# Mutating a minibinder against a chitin-binding type-3 domain-containing protein

The target was a chitin-binding type-3 domain-containing protein.

Target sequence: MELSQDLQNKINAVAVTSQINKLLIKVALAILTGQPYDDIKTEYESKLAAVDDTVALCMPDYFPAWDGNGVAYEVGQRVVYDNVLYKVITAHTSQATWTPVDAPSLFAKVLTSDDGTPLPWEQPDSTNPYMKGDKVLYNGKVYESLIDNNVWAPDAYPAGWKEIGDAET

Starting binder: MSEAERERLARRAARRARRAEKYKTLSPRQRIRREQIDLLFDMAEDLAEERRRGIRPTLSDEEIIEALPIITGLLLA

Predicted complex (target, then binder):
């Protein structure tokens, strides 16, 4: 019996978080014994940066909230902003106005799949609307945008979307 | 409890409160884990900063009481 890709991603997340939990225990032991923790922190951050995107979506509690107050972000780091996981795509020092939503040259949403499975519809703003041909999952169905600059949900503006099937094959 | 310890604990509580709003979509178990991670790194960095300033840090009883359940939870996970 083969495992589904979703279940395999969750199993991989258990393995990765188990390794990371060992590092967290080392942090706690360093605190209790008065030892430096810098090498442990470096290994922890390195392991988080190496997590695959599909696995990272199964373990969002391991990633920090976006911080706009002068954080030195490196490519591949993930942050949570407005309940969405983002990945740093351009190294930079953060500023309060360069949010993951407002700075698409600096951050990309972490996608759920590369196999063409549509992502759930999410309310866009004026900087990241859906474009003609984009596909979304909404209420268990797949829709394709019929217009550029589409900021509406399929049920809010049905004329701007074409239902092309159910979410399963 | 020293004044430095009291100030450290107060800063940590304030950070915890501000972070709680950022992770509302997490399940209760995930929120507990996120809070544990944030607490550990806050404690570690606070003590490391005191060392860099030449202050000899000591754990308060409150900090030991907070840290021990985290270790147990991580071992049982």
């Amino acid at each position: 019996m083969e495992l589904s890709q979703d279940l395999q991603n969750k199993i991989n997340a258990v393995a990765v978080t188990s390794q990371i939990n060992k590092l967290l225990i080392k942090v706690a032991l360093a605190i209790l014994t008065g030892q430096p923790y810098d090498d442990i922190k470096t290994e922890y951050e390195s392991k988080l940066a190496a997590v695959d995107d599909t696995v990272a979506l199964c373990m969002p509690d391991y990633f920090p909230a976006w911080d706009g107050n002068g954080v030195a972000y490196e490519v591949g780091q993930r942050v949570v902003y407005d309940n969405v996981l983002y990945k740093v795509i351009t190294a930079h020092t953060s500023q309060a106005t360069w949010t993951p939503v407002d700075a698409p040259s600096l951050f990309a949403k972490v996608l759920t799949s590369d196999d063409g499975t549509p992502l759930p519809w999410e309310q866009p703003d004026s900087t990241n609307p859906y474009m003609k041909g984009d596909k979304v999952l909404y209420n268990g169905k797949v829709y394709e945008s019929l217009i550029d600059n589409n900021v509406w949900a399929p049920d809010a503006y049905p004329a701007g979307w074409k239902e092309i099937g159910d979410a399963e094959t | 409890m020293s004044e430095a310890e009291r100030e450290r604990l107060a800063r940590r509580a304030a950070r915890r409160a501000r972070r709680a709003e950022k992770y509302k979509t997490l399940s209760p178990r995930q929120r507990i884990r996120r809070e544990q991670i944030d607490l550990l790194f806050d404690m570690a960095e606070d003590l490391a900063e005191e060392r860099r300033r030449g202050i000899r840090p000591t754990l308060s009883d409150e900090e030991i009481i907070e840290a021990l359940p985290i270790i147990t939870g991580l071992l049982l996970a």

All structures here were modeled, and every binding effect is a prediction drawn from them, not a measurement.

## 1. Positions 24 and 74

The first mutant changed K to M at position 24, a loop residue grazing target N83, and L to I at position 74, which lay against target N21, L24 and I25 from helix 3. It was predicted to bind worse than the starting design.

I74 kept those partners, while M24 had none. Binder Y23 lost its backbone hydrogen bond to target A65, perhaps because the neighboring loop moved.

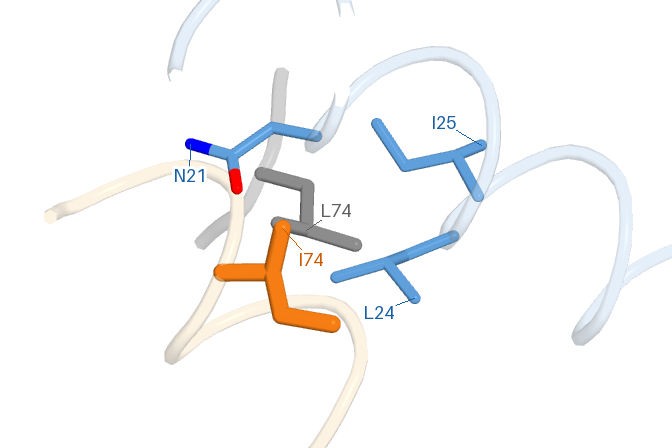
L to I at position 74 beside target N21, L24 and I25, with the old side chain gray, the new one orange and target residues blue. Here and below, any dashes link polar atoms that lie close in one sampled model; the text follows the consensus of the predictions, so the two can differ.

## 2. Positions 25, 26 and 38

Next came T to G at position 25, L to F at 26 and D to Y at 38. T25 had touched target N83, L26 had rested on P60 and D61, and D38 had no steady partner. The combination was expected to hurt.

G25 lost contact, F26 moved to target A65 and V80, and Y38 only brushed P64. Binder Q30 and R34 both gave up interactions with target D61, a possible cost.

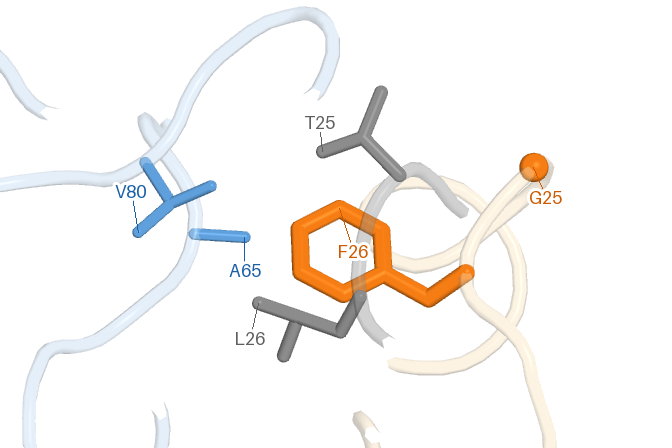
L to F at position 26 and T to G at 25, with target A65 and V80.

## 3. Positions 59 and 74

This mutant carried L to Q at position 59, a loop residue covering target I31 and L32, and L to K at position 74, over N21, L24 and I25. It was a far poorer predicted binder.

No reliable binding arrangement emerged. Polar side chains probably suited these hydrophobic patches badly, though either mutation could have been responsible.

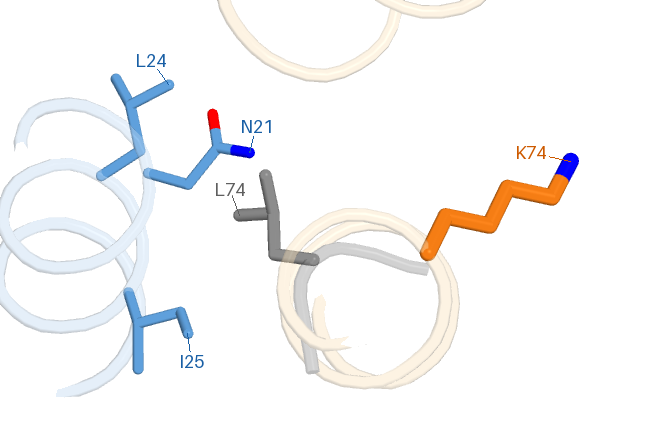
L to K at position 74, with target N21, L24 and I25.

## 4. Positions 22, 25 and 26

K to R at position 22, in helix 1 against target A65, accompanied T to G at 25 and L to F at 26, near target N83 and P60 respectively. The set was predicted to be tolerated, with little change, and the starting design remained the current lead.

R22 barely reached A65, G25 formed a backbone hydrogen bond with N83, and F26 covered A65 and V80. These gains may have offset binder Y23 losing A65.

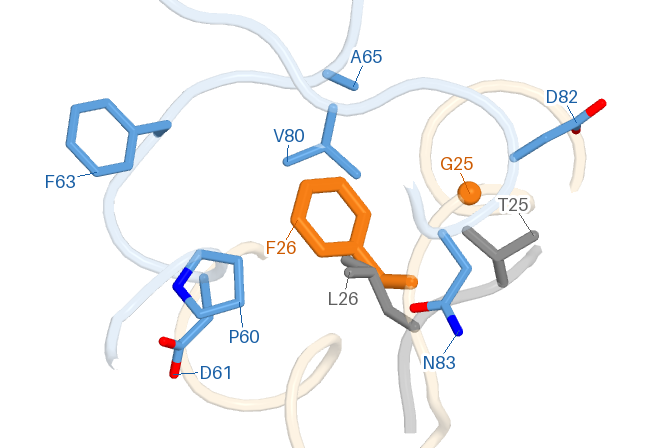
L to F at position 26 and T to G at 25, with target P60, D61, A65, V80 and N83.

## 5. Positions 25, 55 and 67

The mutations were T to Q at position 25, beside target N83, I to R at 55, a loop site without steady contacts, and A to L at 67, which grazed target L32 from helix 3. This mutant was predicted to bind better and became the current lead.

Q25 met target Y81 and made a backbone hydrogen bond with N83, while R55 remained unpartnered. L67 reached both I31 and L32, plausibly filling hydrophobic space that alanine had left open. Binder K22 also gained a salt bridge with target D67.

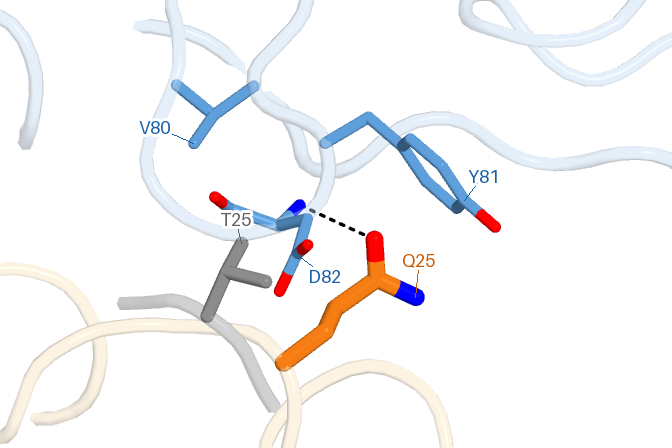
T to Q at position 25, with target V80, Y81 and D82.

## 6. Positions 29, 40 and 41

Helix 2 received R to T at position 29, L to M at 40 and F to Y at 41. R29 had paired with target D61, L40 had covered L24, V27 and A28, and F41 had nestled among target L24, V27, Y37, K41 and Y44. Together these were predicted to be severely damaging.

The complex could not be modeled confidently. Losing the salt bridge, reshaping position 40 or burying a hydroxyl could each have contributed.

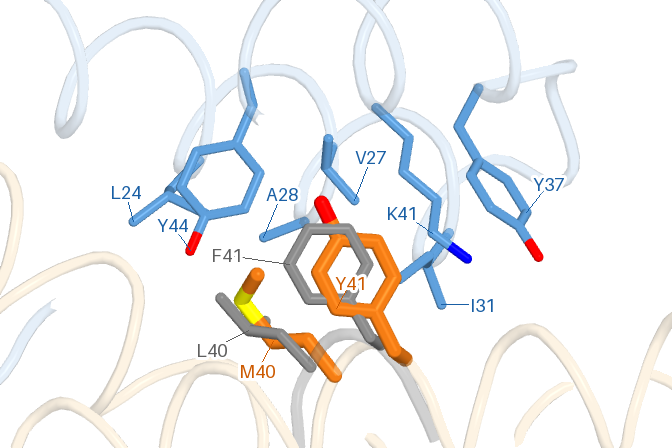
F to Y at position 41 and L to M at 40, with target L24, V27, A28, Y37 and Y44.

## 7. Positions 40, 51 and 77

Here L to A at position 40, over target L24, V27 and A28, joined R to L at 51, against G34, and A to L at 77, which skimmed N21. The mutant was predicted to bind much worse.

It had no dependable placement. Alanine may have left a cavity mid-interface, but its effect was not isolated.

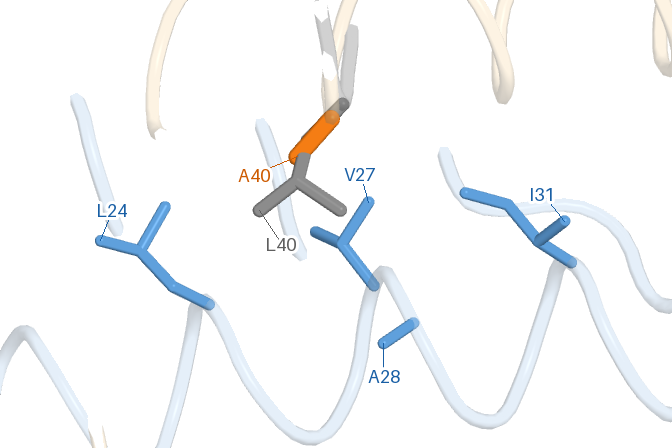
L to A at position 40, with target L24, V27, A28 and I31.

## 8. Positions 34 and 40

R to P at position 34 was paired with L to I at 40. R34 had hydrogen-bonded to the backbone of target Y62 and F63, and L40 had occupied the patch around L24. The pair was expected to hurt badly.

Again the binder's placement was uncertain. Proline cannot donate those bonds and probably disrupted helix 2, while isoleucine's branching may also have fitted poorly.

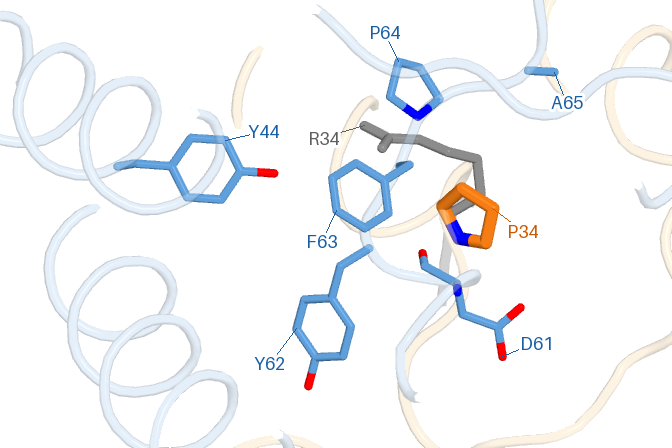
R to P at position 34, with target D61, Y62, F63 and P64.

## 9. Positions 26 and 44

This mutant combined L to M at position 26, by now resting on target V80, with A to L at 44, where helix 2 met target I31 and Y37. It was predicted to be very harmful.

No convincing complex resulted. Leucine may have been too bulky where the helices met, although M26 could share the blame.

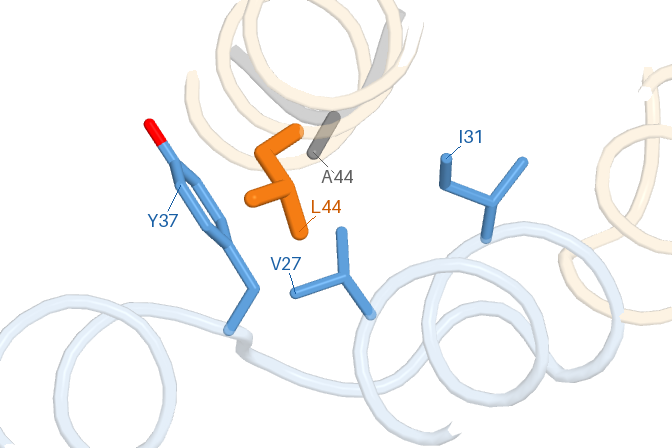
A to L at position 44, with target V27, I31 and Y37.

## 10. Positions 22, 29 and 34

K to E at position 22 and R to K at 29 altered the salt-bridge partners of target D67 and D61, and R to H at 34 replaced the residue bonded to the Y62 and F63 backbone. The result was a poorer predicted binder.

E22 put negative charge beside D67, and K29 hardly reached D61. H34 still bonded to the target backbone, so less favorable charge pairing was a likely cause.

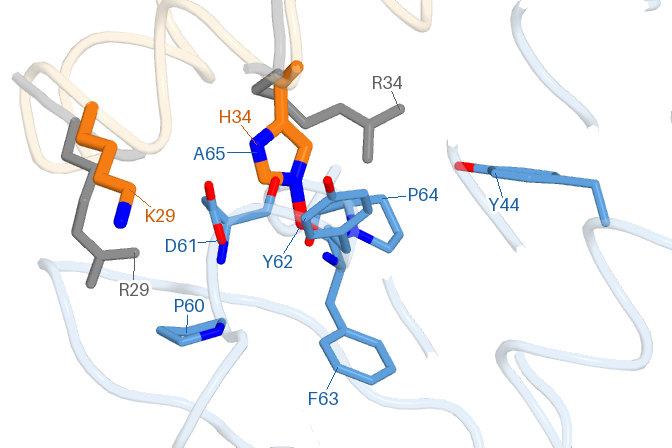
R to H at position 34 and R to K at 29, with target D61, Y62, F63 and P64.

## 11. Positions 25, 26 and 75

The changes were Q to N at position 25, beside target Y81 and N83, L to F at 26, on V80, and L to R at 75, on I25. They were predicted to be advantageous, making this the current lead.

N25 lay against N83, R75 retained I25, and F26 spanned P60, D61 and V80. Binder K22 and Y23 gained backbone hydrogen bonds to target W66 and A65. The ring may have helped seat this region, but F26 had brought no gain in mutants 2 and 4, so context probably mattered.

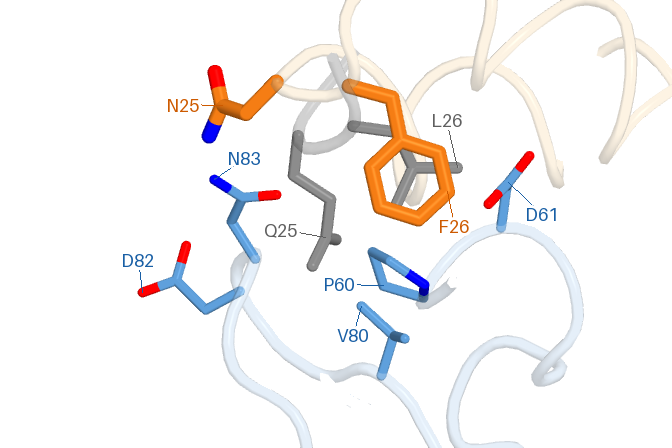
L to F at position 26 and Q to N at 25, with target P60, D61, V80 and N83.

## 12. Positions 33, 37 and 59

This mutant had R to N at position 33, I to E at 37 and L to A at 59. R33 had hydrogen-bonded to target Y62, I37 had touched L24 and Y62, and L59 had covered I31 and L32. It was predicted to bind far worse.

N33 and A59 barely reached the target. E37 gained a hydrogen bond to target Y44 but placed a charge against L24, and lost hydrophobic coverage probably outweighed that bond.

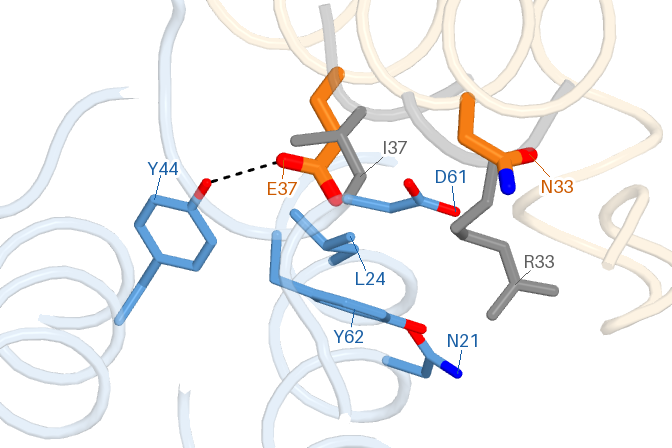
I to E at position 37 and R to N at 33, with target L24, Y44, D61 and Y62.

## 13. Positions 30, 34 and 77

Q to K at position 30, against target D61, came with R to L at 34, bonded to the backbone from D61 to F63, and A to V at 77, near N21. These were predicted to be harmful.

K30 touched target P60 and D61, and V77 grazed S18. L34 lay along D61 to P64 without hydrogen bonds, suggesting that packing could not replace arginine's grip.

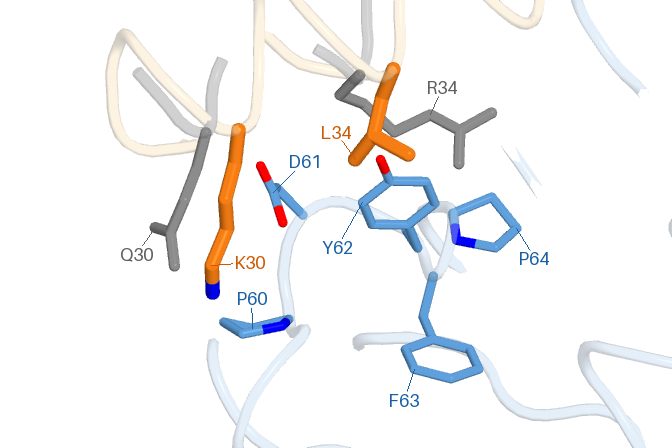
R to L at position 34 and Q to K at 30, with target P60, D61, Y62, F63 and P64.

## 14. Positions 25 and 67

N to D at position 25, against target N83, was combined with L to A at 67, over A28, I31 and L32. This was a much poorer predicted binder.

Neither new residue held a contact, and the binder shifted, reaching target Y130 and M131. Losing leucine's anchoring, or adding an acid near target D82, may have unseated it.

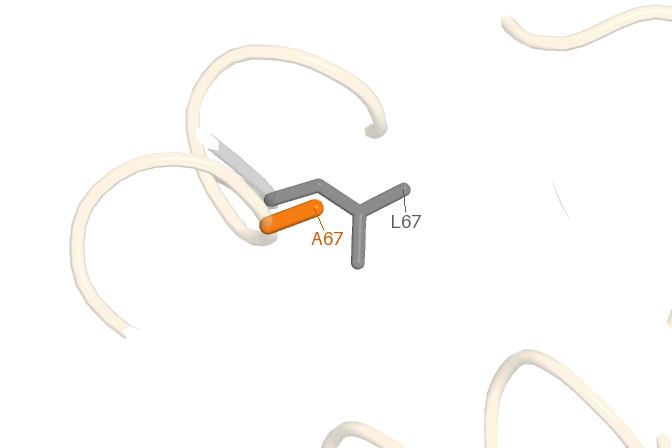
L to A at position 67, with no target residue close enough to draw.

## 15. Positions 22 and 37

K to R at position 22 changed the residue touching target A65 and bonded to the W66 backbone, while I to L at 37 changed the one on L24 and Y62. The mutant was predicted to bind worse.

R22 switched to a salt bridge with D67, and L37 lost Y62. Since R22 had appeared in a tolerated combination, L37 was suspect, though the backgrounds differed.

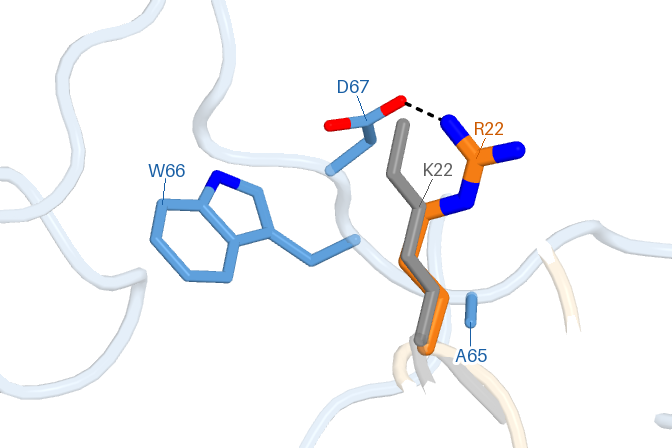
K to R at position 22, with target A65, W66 and D67.

## 16. Positions 22, 25 and 67

The mutations were K to Y at position 22, by target A65 and W66, N to T at 25, on N83, and L to A at 67, over A28, I31 and L32. They were expected to hurt.

T25 hydrogen-bonded to N83, but Y22 lost the W66 bond and A67 kept only L32. As in mutant 14, shrinking position 67 plausibly contributed.

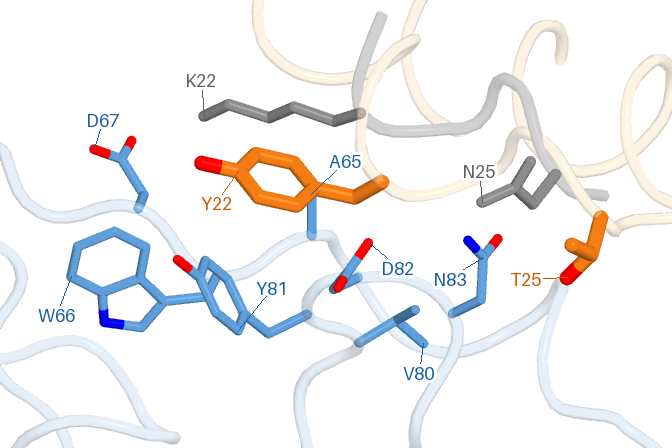
K to Y at position 22 and N to T at 25, with target A65, W66 and N83.

## 17. Positions 60 and 65

S to T at position 60, in a loop, and I to A at 65, in helix 3, changed residues without steady target contacts. The pair was predicted to be helpful and was kept.

Neither new residue engaged the target, so the contacts did not explain the gain.

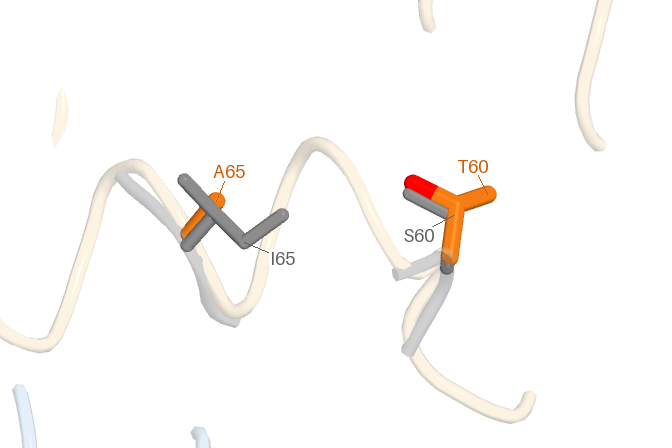
S to T at position 60 and I to A at 65, with no target residue close enough to draw.

## What the predictions favored

The best design combined mutants 5, 11 and 17. It was predicted to bind far better than the start, with a confidently modeled interface.

Final binder: MSEAERERLARRAARRARRAEKYKNFSPRQRIRREQIDLLFDMAEDLAEERRRGRRPTLTDEEIAELLPIITGLRLA

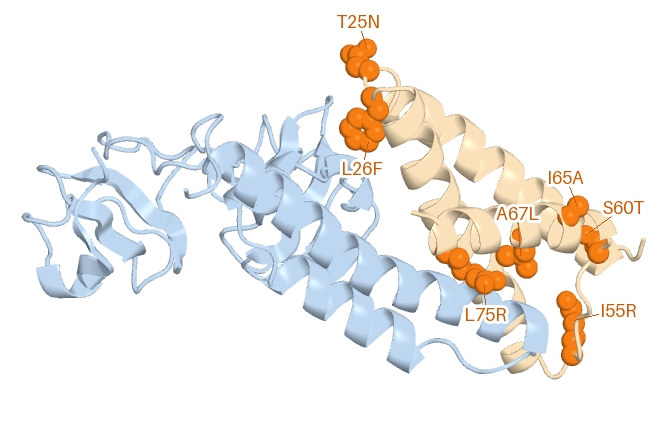
The final complex, with the target pale blue, the binder pale orange and side chains that differ from the start as orange spheres.

Because mutations always came in groups, single-position preferences remained inferences. The predictions favored hydrophobic coverage of the target helix bearing L24, I25, A28, I31 and L32, supplied by binder I37, L40, F41, L59, L67, I71 and L74. Fit appeared to matter too, with leucine preferred at binder positions 40 and 67 and a small alanine at 44.

Along the target stretch from P60 to W66, the models favored hydrogen-bond donors: binder R33 for the Y62 side chain, and R34, K22 and Y23 for the backbone. Binder F26 and N25 added packing against target V80 and N83.

The predictions argued against polar or undersized residues on the hydrophobic patch, extra bulk at binder position 44, proline or leucine in place of binder R34, and acids near target D67 or D82.